# Tuning a nanobody against a glutaredoxin family protein

The target is a glutaredoxin family protein from Bacteria candidate phyla: MSNSTPQIIVYSASWCAFCHAAKQYFDKLGVAYTERDVEQNPQYAEESVEKSGQMGIPVIDINGTVIVGFDRPKIDAALAAAKS

The starting nanobody, numbered sequentially along its chain: QVQLVETGGGLVQPGGSLRLSCTASGFTFSDYDMNWVRQAPGKGLEWLSGILASRGSAYYADSVKGRFTISRDNAKNTLYLQMNSLQPDDTAVYFCAKGLWVAISSSGQVIYAKYWGQGTQVTVSS

Computed backbone of the complex, before any changes:
Amino acid sequence: MSNSTPQIIVYSASWCAFCHAAKQYFDKLGVAYTERDVEQNPQYAEESVEKSGQMGIPVIDINGTVIVGFDRPKIDAALAAAKS
Amino acid sequence: QVQLVETGGGLVQPGGSLRLSCTASGFTFSDYDMNWVRQAPGKGLEWLSGILASRGSAYYADSVKGRFTISRDNAKNTLYLQMNSLQPDDTAVYFCAKGLWVAISSSGQVIYAKYWGQGTQVTVSS
């Protein structure tokens, strides 16, 4: 069932410029994602840190591949892997 | 208002140890993840360590892993950093910080903290 559609989670906060850049990039690609606001939801902050091993945002989870920051090459690779 | 006060800095010889304290007020300390960061002379902020509110799980930058230990005492509203095997490159102002920061890339770190203290100076010199 959803094997051709990646599961994308973006851990973000409203003041975070690079979080905005990541969301804009996914919007440009037409790829759906789930946003988890870490400032308003402490449980999402804990999830982000547990997944990434560090306290910064954005944290982007593509099918279990965790990417710290708006790292275009890693995001593109994870998206490509999700299609295979 | 959020207040964070760092203490415990000073002059220490290479190979020495220091324990930093950060006393927090103006918020429910036990509800928030806490961090240590530092700024060396003429350099940007470097994230060192963080500790989760919920489980007390600790995380460390590679530069300090194995030498520094973060801990907290929620009853005393106090965050600690035990620093061992100090070297001259550890010379910096050390800050505690409440909450999250922004990472720019997988190799680079730009730290933004909404709430931090005035810092405590650590100088490692013979």

Every structure and binding verdict here comes from computation, not experiment.

## 1. S106Y

Problem: The starting nanobody, our first parent sequence, has no reliable pose, so its contacts are unknown. Is S106Y, in CDR3, a better, worse or equivalent binder?

Solution: Equivalent, by prediction. Y106 forms a backbone hydrogen bond with target F70 and rests against D71 and P73, but earns no place in the parent sequence.

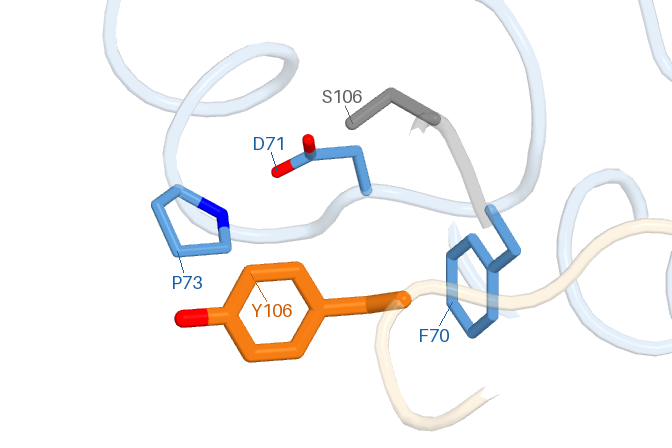
S106Y, with the old binder overlaid on the new pose: old side chain gray, new orange, and target F70, D71 and P73 blue. These views use one predicted model apiece and draw its polar contacts as dashes; only those that persist from model to model count as bonds in the text.

## 2. V102F and Y112L

Problem: Would these CDR3 substitutions make the nanobody bind any differently?

Solution: No, predicted binding is essentially the same. F102 lies against target M55 and G56 and pairs backbones with I57, while L112 meets target W15. Neither is kept.

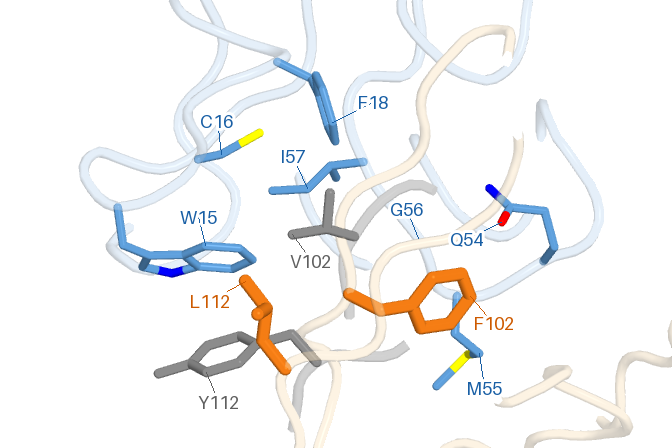
V102F and Y112L near target W15, M55, G56 and I57.

## 3. L52N and R55S

Problem: Does this CDR2 pair improve the fit to the target?

Solution: No, predicted binding worsens. The mutant also lacks a dependable pose, so contacts cannot explain why.

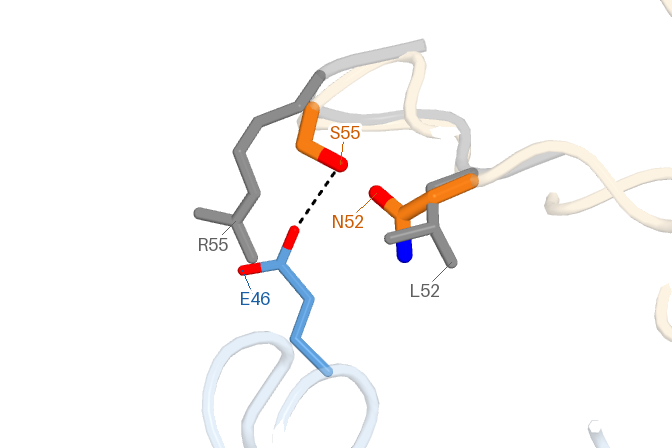
L52N and R55S near target E46, with the old binder overlaid on the new pose.

## 4. G50R

Problem: G50R adds a long, positive side chain to CDR2. Better, worse or equivalent?

Solution: Equivalent in the model, which still cannot place the nanobody with confidence.

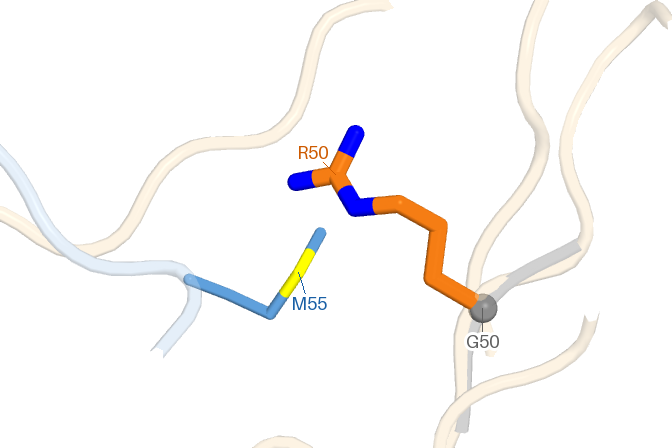
G50R near target M55, with the old binder overlaid on the new pose.

## 5. Y59V

Problem: Would trading this CDR2 aromatic ring for a small valine change binding?

Solution: No real change is predicted, although V59 settles against target V49, G53, Q54 and M55. The starting design remains the parent sequence.

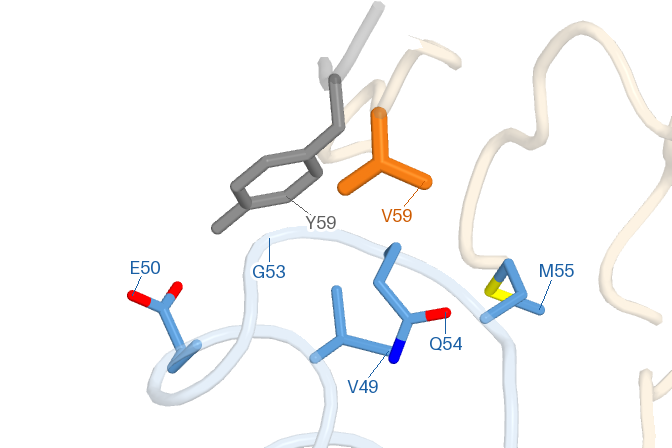
Y59V beside target V49, G53, Q54 and M55.

## 6. D33L and Q109Y

Problem: Do D33L in CDR1 and Q109Y in CDR3 improve complementarity?

Solution: Yes, predicted binding improves greatly, and this mutant becomes the parent sequence. L33 nestles against target A45 and M55, while Y109 finds no consistent partner. Leucine plausibly suits that nonpolar patch better than a charged aspartate, but neither substitution is tested alone, so neither can claim the credit.

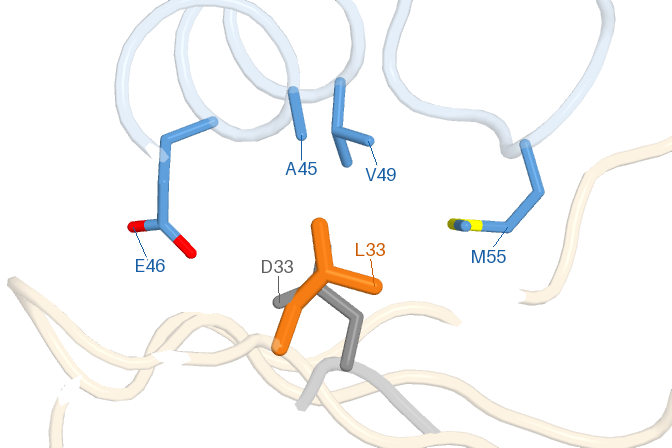
D33L among target A45, E46, V49 and M55.

## 7. A53R and G99R

Problem: In CDR2, the backbone of A53 hydrogen-bonds to target E46. In CDR3, G99 grazes target E39. Is arginine at both positions better, worse or equivalent?

Solution: Worse, by prediction. R53 meets target P42 and makes a salt bridge with E46 in place of the backbone bond, while R99 stays marginal. Binder Y32 loses target P42, binder A103 trades target W15 for F18, and binder I104 gains target V68. The salt bridge may not repay this rearrangement, though either arginine could be responsible.

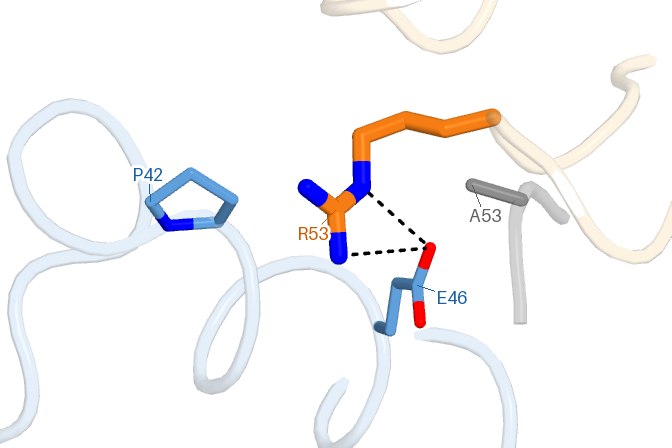
A53R beside target P42 and E46.

## 8. A103M

Problem: A103 in CDR3 touches target W15. Would a longer methionine bind any differently?

Solution: No, not in the model. M103 keeps target W15 and adds C16, A17 and F18, a reminder that extra contact need not bring a gain.

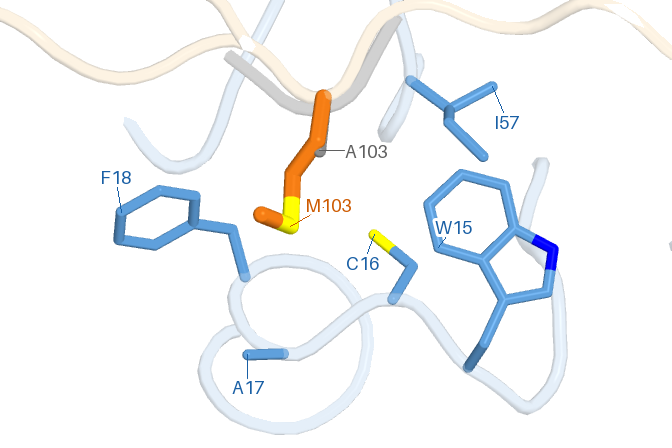
A103M beside target W15, C16, A17 and F18.

## 9. L33W and Y59P

Problem: Binder L33 sits against target A45 and M55, and binder Y59 against target V49 and G53. Do L33W and Y59P improve the fit?

Solution: No, predicted binding is far weaker. W33 touches target V49 and M55, and P59 touches target Q54. Binder S106 gains target F70 and D71, but binder A53 and S54 lose their backbone bonds to target E46, and binder Y32 leaves target P42. Tryptophan's bulk, proline's rigid backbone or both may dislodge CDR1 and CDR2.

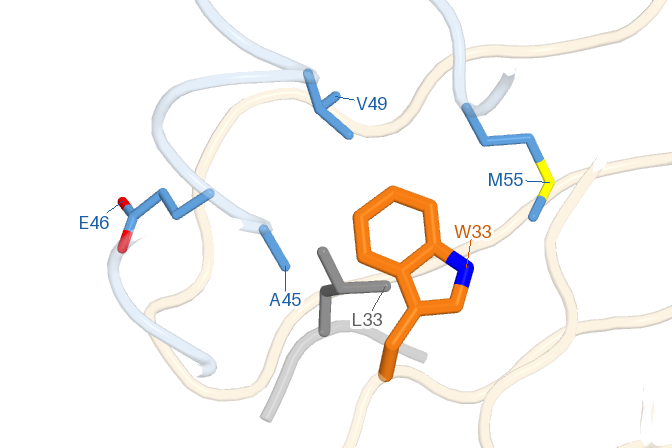
L33W among target A45, E46, V49 and M55.

## 10. D31S

Problem: D31 in CDR1 only brushes target P42. Is D31S better, worse or equivalent?

Solution: The computed verdict is equivalent. Serine is just as peripheral, suggesting that the charge matters little here.

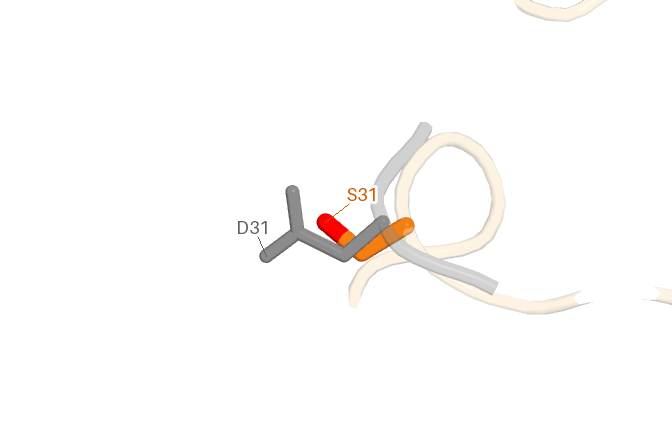
D31S, with no target residue near enough to draw.

## 11. S105D

Problem: S105 in CDR3 leans on target F18. Would a negative aspartate alter binding?

Solution: No, expected binding is about the same, and D105 meets the same ring.

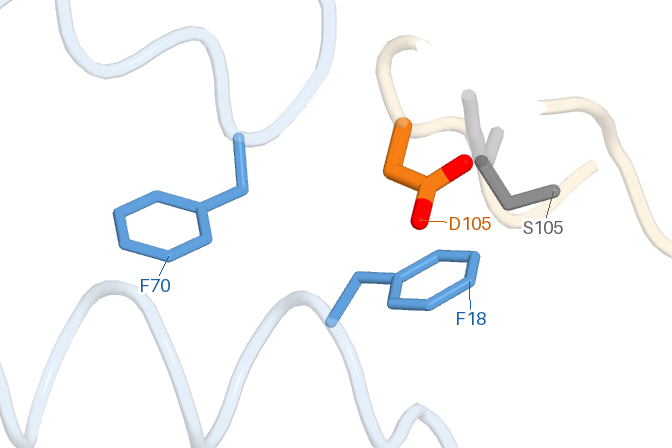
S105D near target F18 and F70.

## 12. S105Y

Problem: Does tyrosine complement target F18 better than binder S105 does?

Solution: No, predicted binding holds level. Y105 still touches target F18. Serine, aspartate and tyrosine fare alike, so this contact seems undemanding.

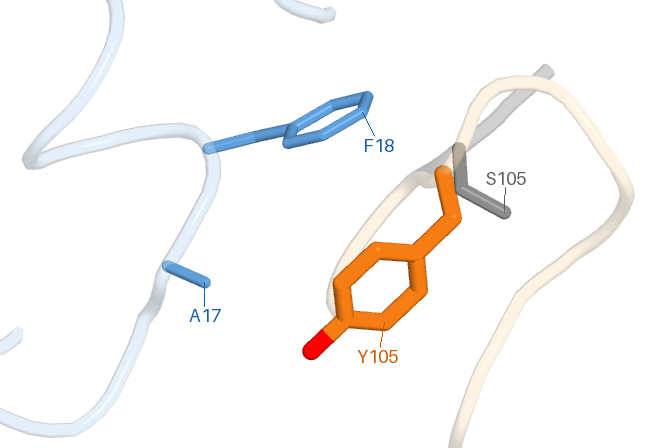
S105Y near target A17 and F18.

## 13. S106Q

Problem: S106 in CDR3 has no lasting contact with the target. Is S106Q better, worse or equivalent?

Solution: Equivalent, as modelled. Glutamine reaches target P73, perhaps too lightly to matter.

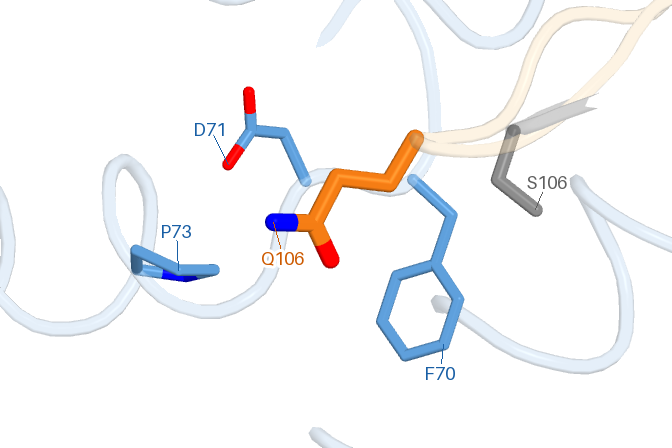
S106Q near target F70, D71 and P73.

## 14. V102F

Problem: V102 in CDR3 forms backbone-to-backbone hydrogen bonds with target M55 and I57, and also presses against that methionine. Would V102F change binding?

Solution: No, the prediction hardly moves. F102 keeps those contacts and adds target G56. The backbone bonds may matter more than nonpolar bulk.

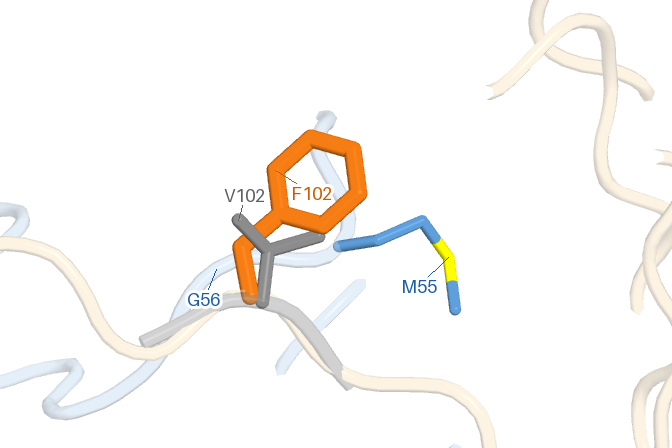
V102F beside target M55 and G56.

## 15. Y59F

Problem: Binder Y59 rests on target V49 and G53. Does removing its hydroxyl improve the fit?

Solution: No, modelled binding is essentially unchanged. F59 keeps both partners, so the hydroxyl looks dispensable.

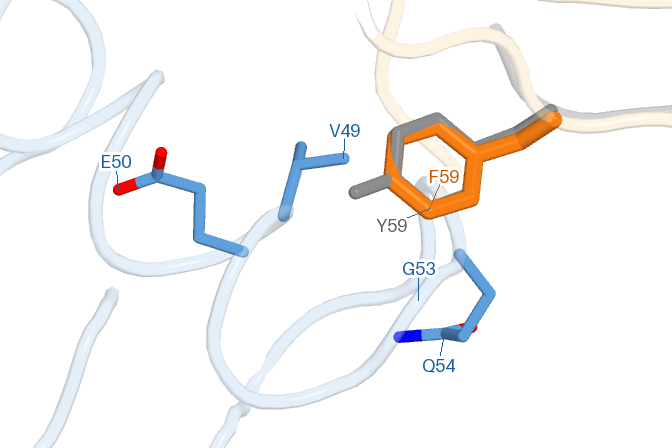
Y59F beside target V49, E50, G53 and Q54.

## 16. V102Q

Problem: Binder V102 still lies against target M55 and pairs backbones with it and I57. Is polar glutamine better, worse or equivalent?

Solution: Better, by prediction, and V102Q joins the parent sequence. Q102 retains both backbone bonds but gives up the packing against target M55, while binder I104 gains target V68. The loop may settle more comfortably, though the contacts do not clearly explain the gain.

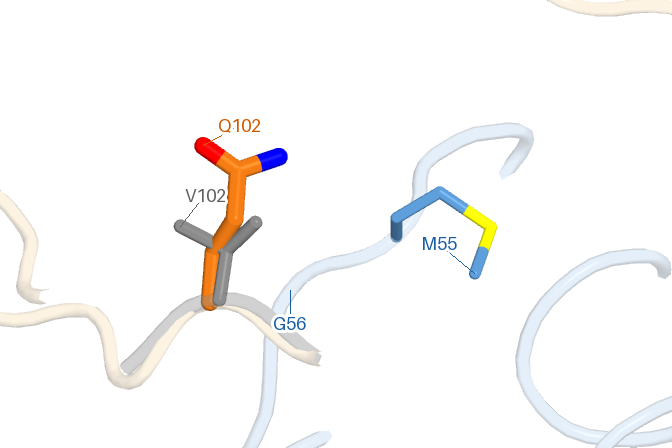
V102Q beside target M55 and G56.

## 17. Y32R

Problem: Y32 in CDR1 lies against target P42. Would Y32R bind any differently?

Solution: Yes, more weakly in the model. R32 still touches that proline, so no lost partner explains it. An aromatic face may suit proline's ring better than a flexible, charged chain.

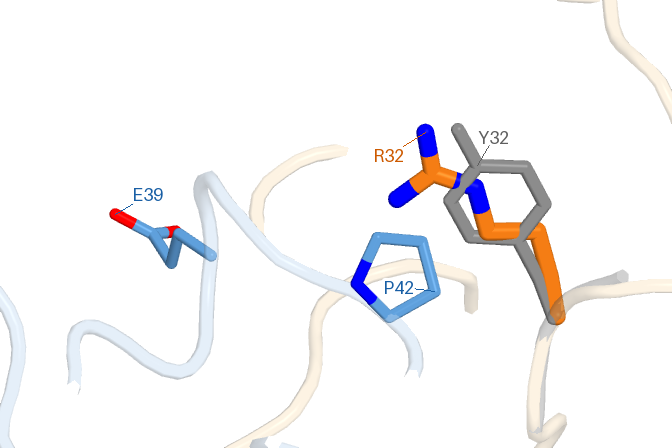
Y32R near target E39 and P42.

## 18. L52M

Problem: L52 in CDR2 spans E46, V49 and E50 on a target helix. Does L52M improve complementarity?

Solution: No, computed binding worsens. M52 holds only target E46. Branched leucine probably covers this helix face better than linear methionine.

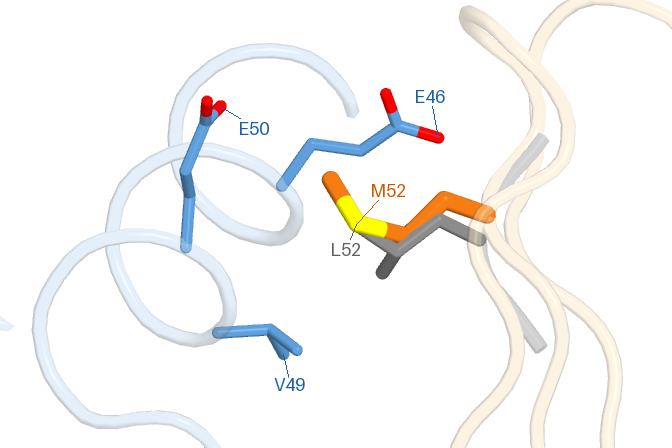
L52M beside target E46, V49 and E50.

## 19. I104T

Problem: I104 in CDR3 contacts target G56, V68 and G69, and pairs backbones with target I57 and F70. Is the smaller, more polar threonine better, worse or equivalent?

Solution: A better predicted binder, so I104T is kept. T104 merely skims target F18, but the pose shifts. Binder W101 now makes backbone bonds with target M55 and I57, while binder Q102 loses its bond to target I57 and meets C16. Binder S105 and Y112 release target F18 and W15, respectively. The gain likely comes from CDR3 reseating itself more than from threonine's own contact.

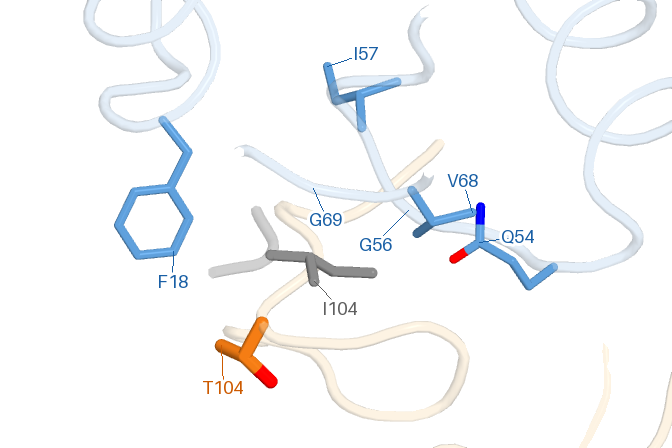
I104T near target F18, G56, I57, V68 and G69.

## What this target wants

The best design carries D33L, V102Q, I104T and Q109Y. It has a confidently modelled interface and is predicted to bind far better than the start.

Its sequence: QVQLVETGGGLVQPGGSLRLSCTASGFTFSDYLMNWVRQAPGKGLEWLSGILASRGSAYYADSVKGRFTISRDNAKNTLYLQMNSLQPDDTAVYFCAKGLWQATSSSGYVIYAKYWGQGTQVTVSS

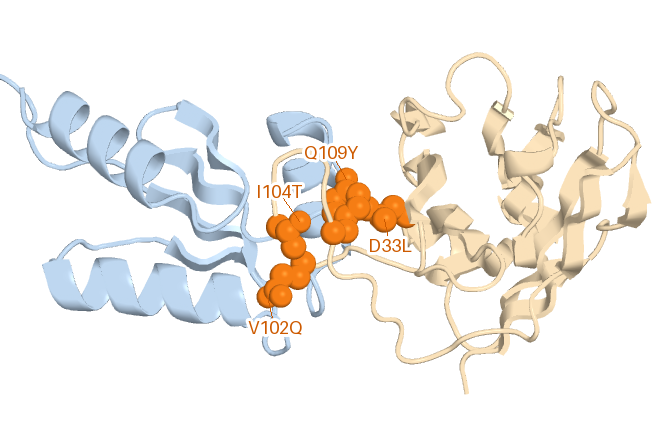
The final complex, with the target pale blue, the binder pale orange and the substituted side chains as orange spheres.

Along the target helix from P42 to E50, the predictions favor nonpolar and aromatic side chains that fit closely. In the binder, that means tyrosine at 32 against target P42, leucine at 33 against target A45, and leucine at 52 across target E46, V49 and E50. Tyrosine and phenylalanine serve equally at 59, beside target V49 and G53. Binder A53 and S54 meet target E46 with hydrogen bonds, without needing a positive charge.

At the target's Q54 to I57 loop, the favored design pairs backbones through binder W101 and A103, and surrounds target M55 with binder W47, Y59, L100, W101 and Y109. Polar residues are preferred at two CDR3 positions: threonine at 104, and glutamine at 102, which ends up hydrogen-bonding to the backbone of target A17 and F18.

The predictions discourage Y32R and L52M, along with the pairs L52N/R55S, A53R/G99R and especially L33W/Y59P. The larger side chains tried at binder positions 103, 105 and 106 bring no predicted benefit, so preserving the helix contacts and backbone pairing looks more useful than adding bulk.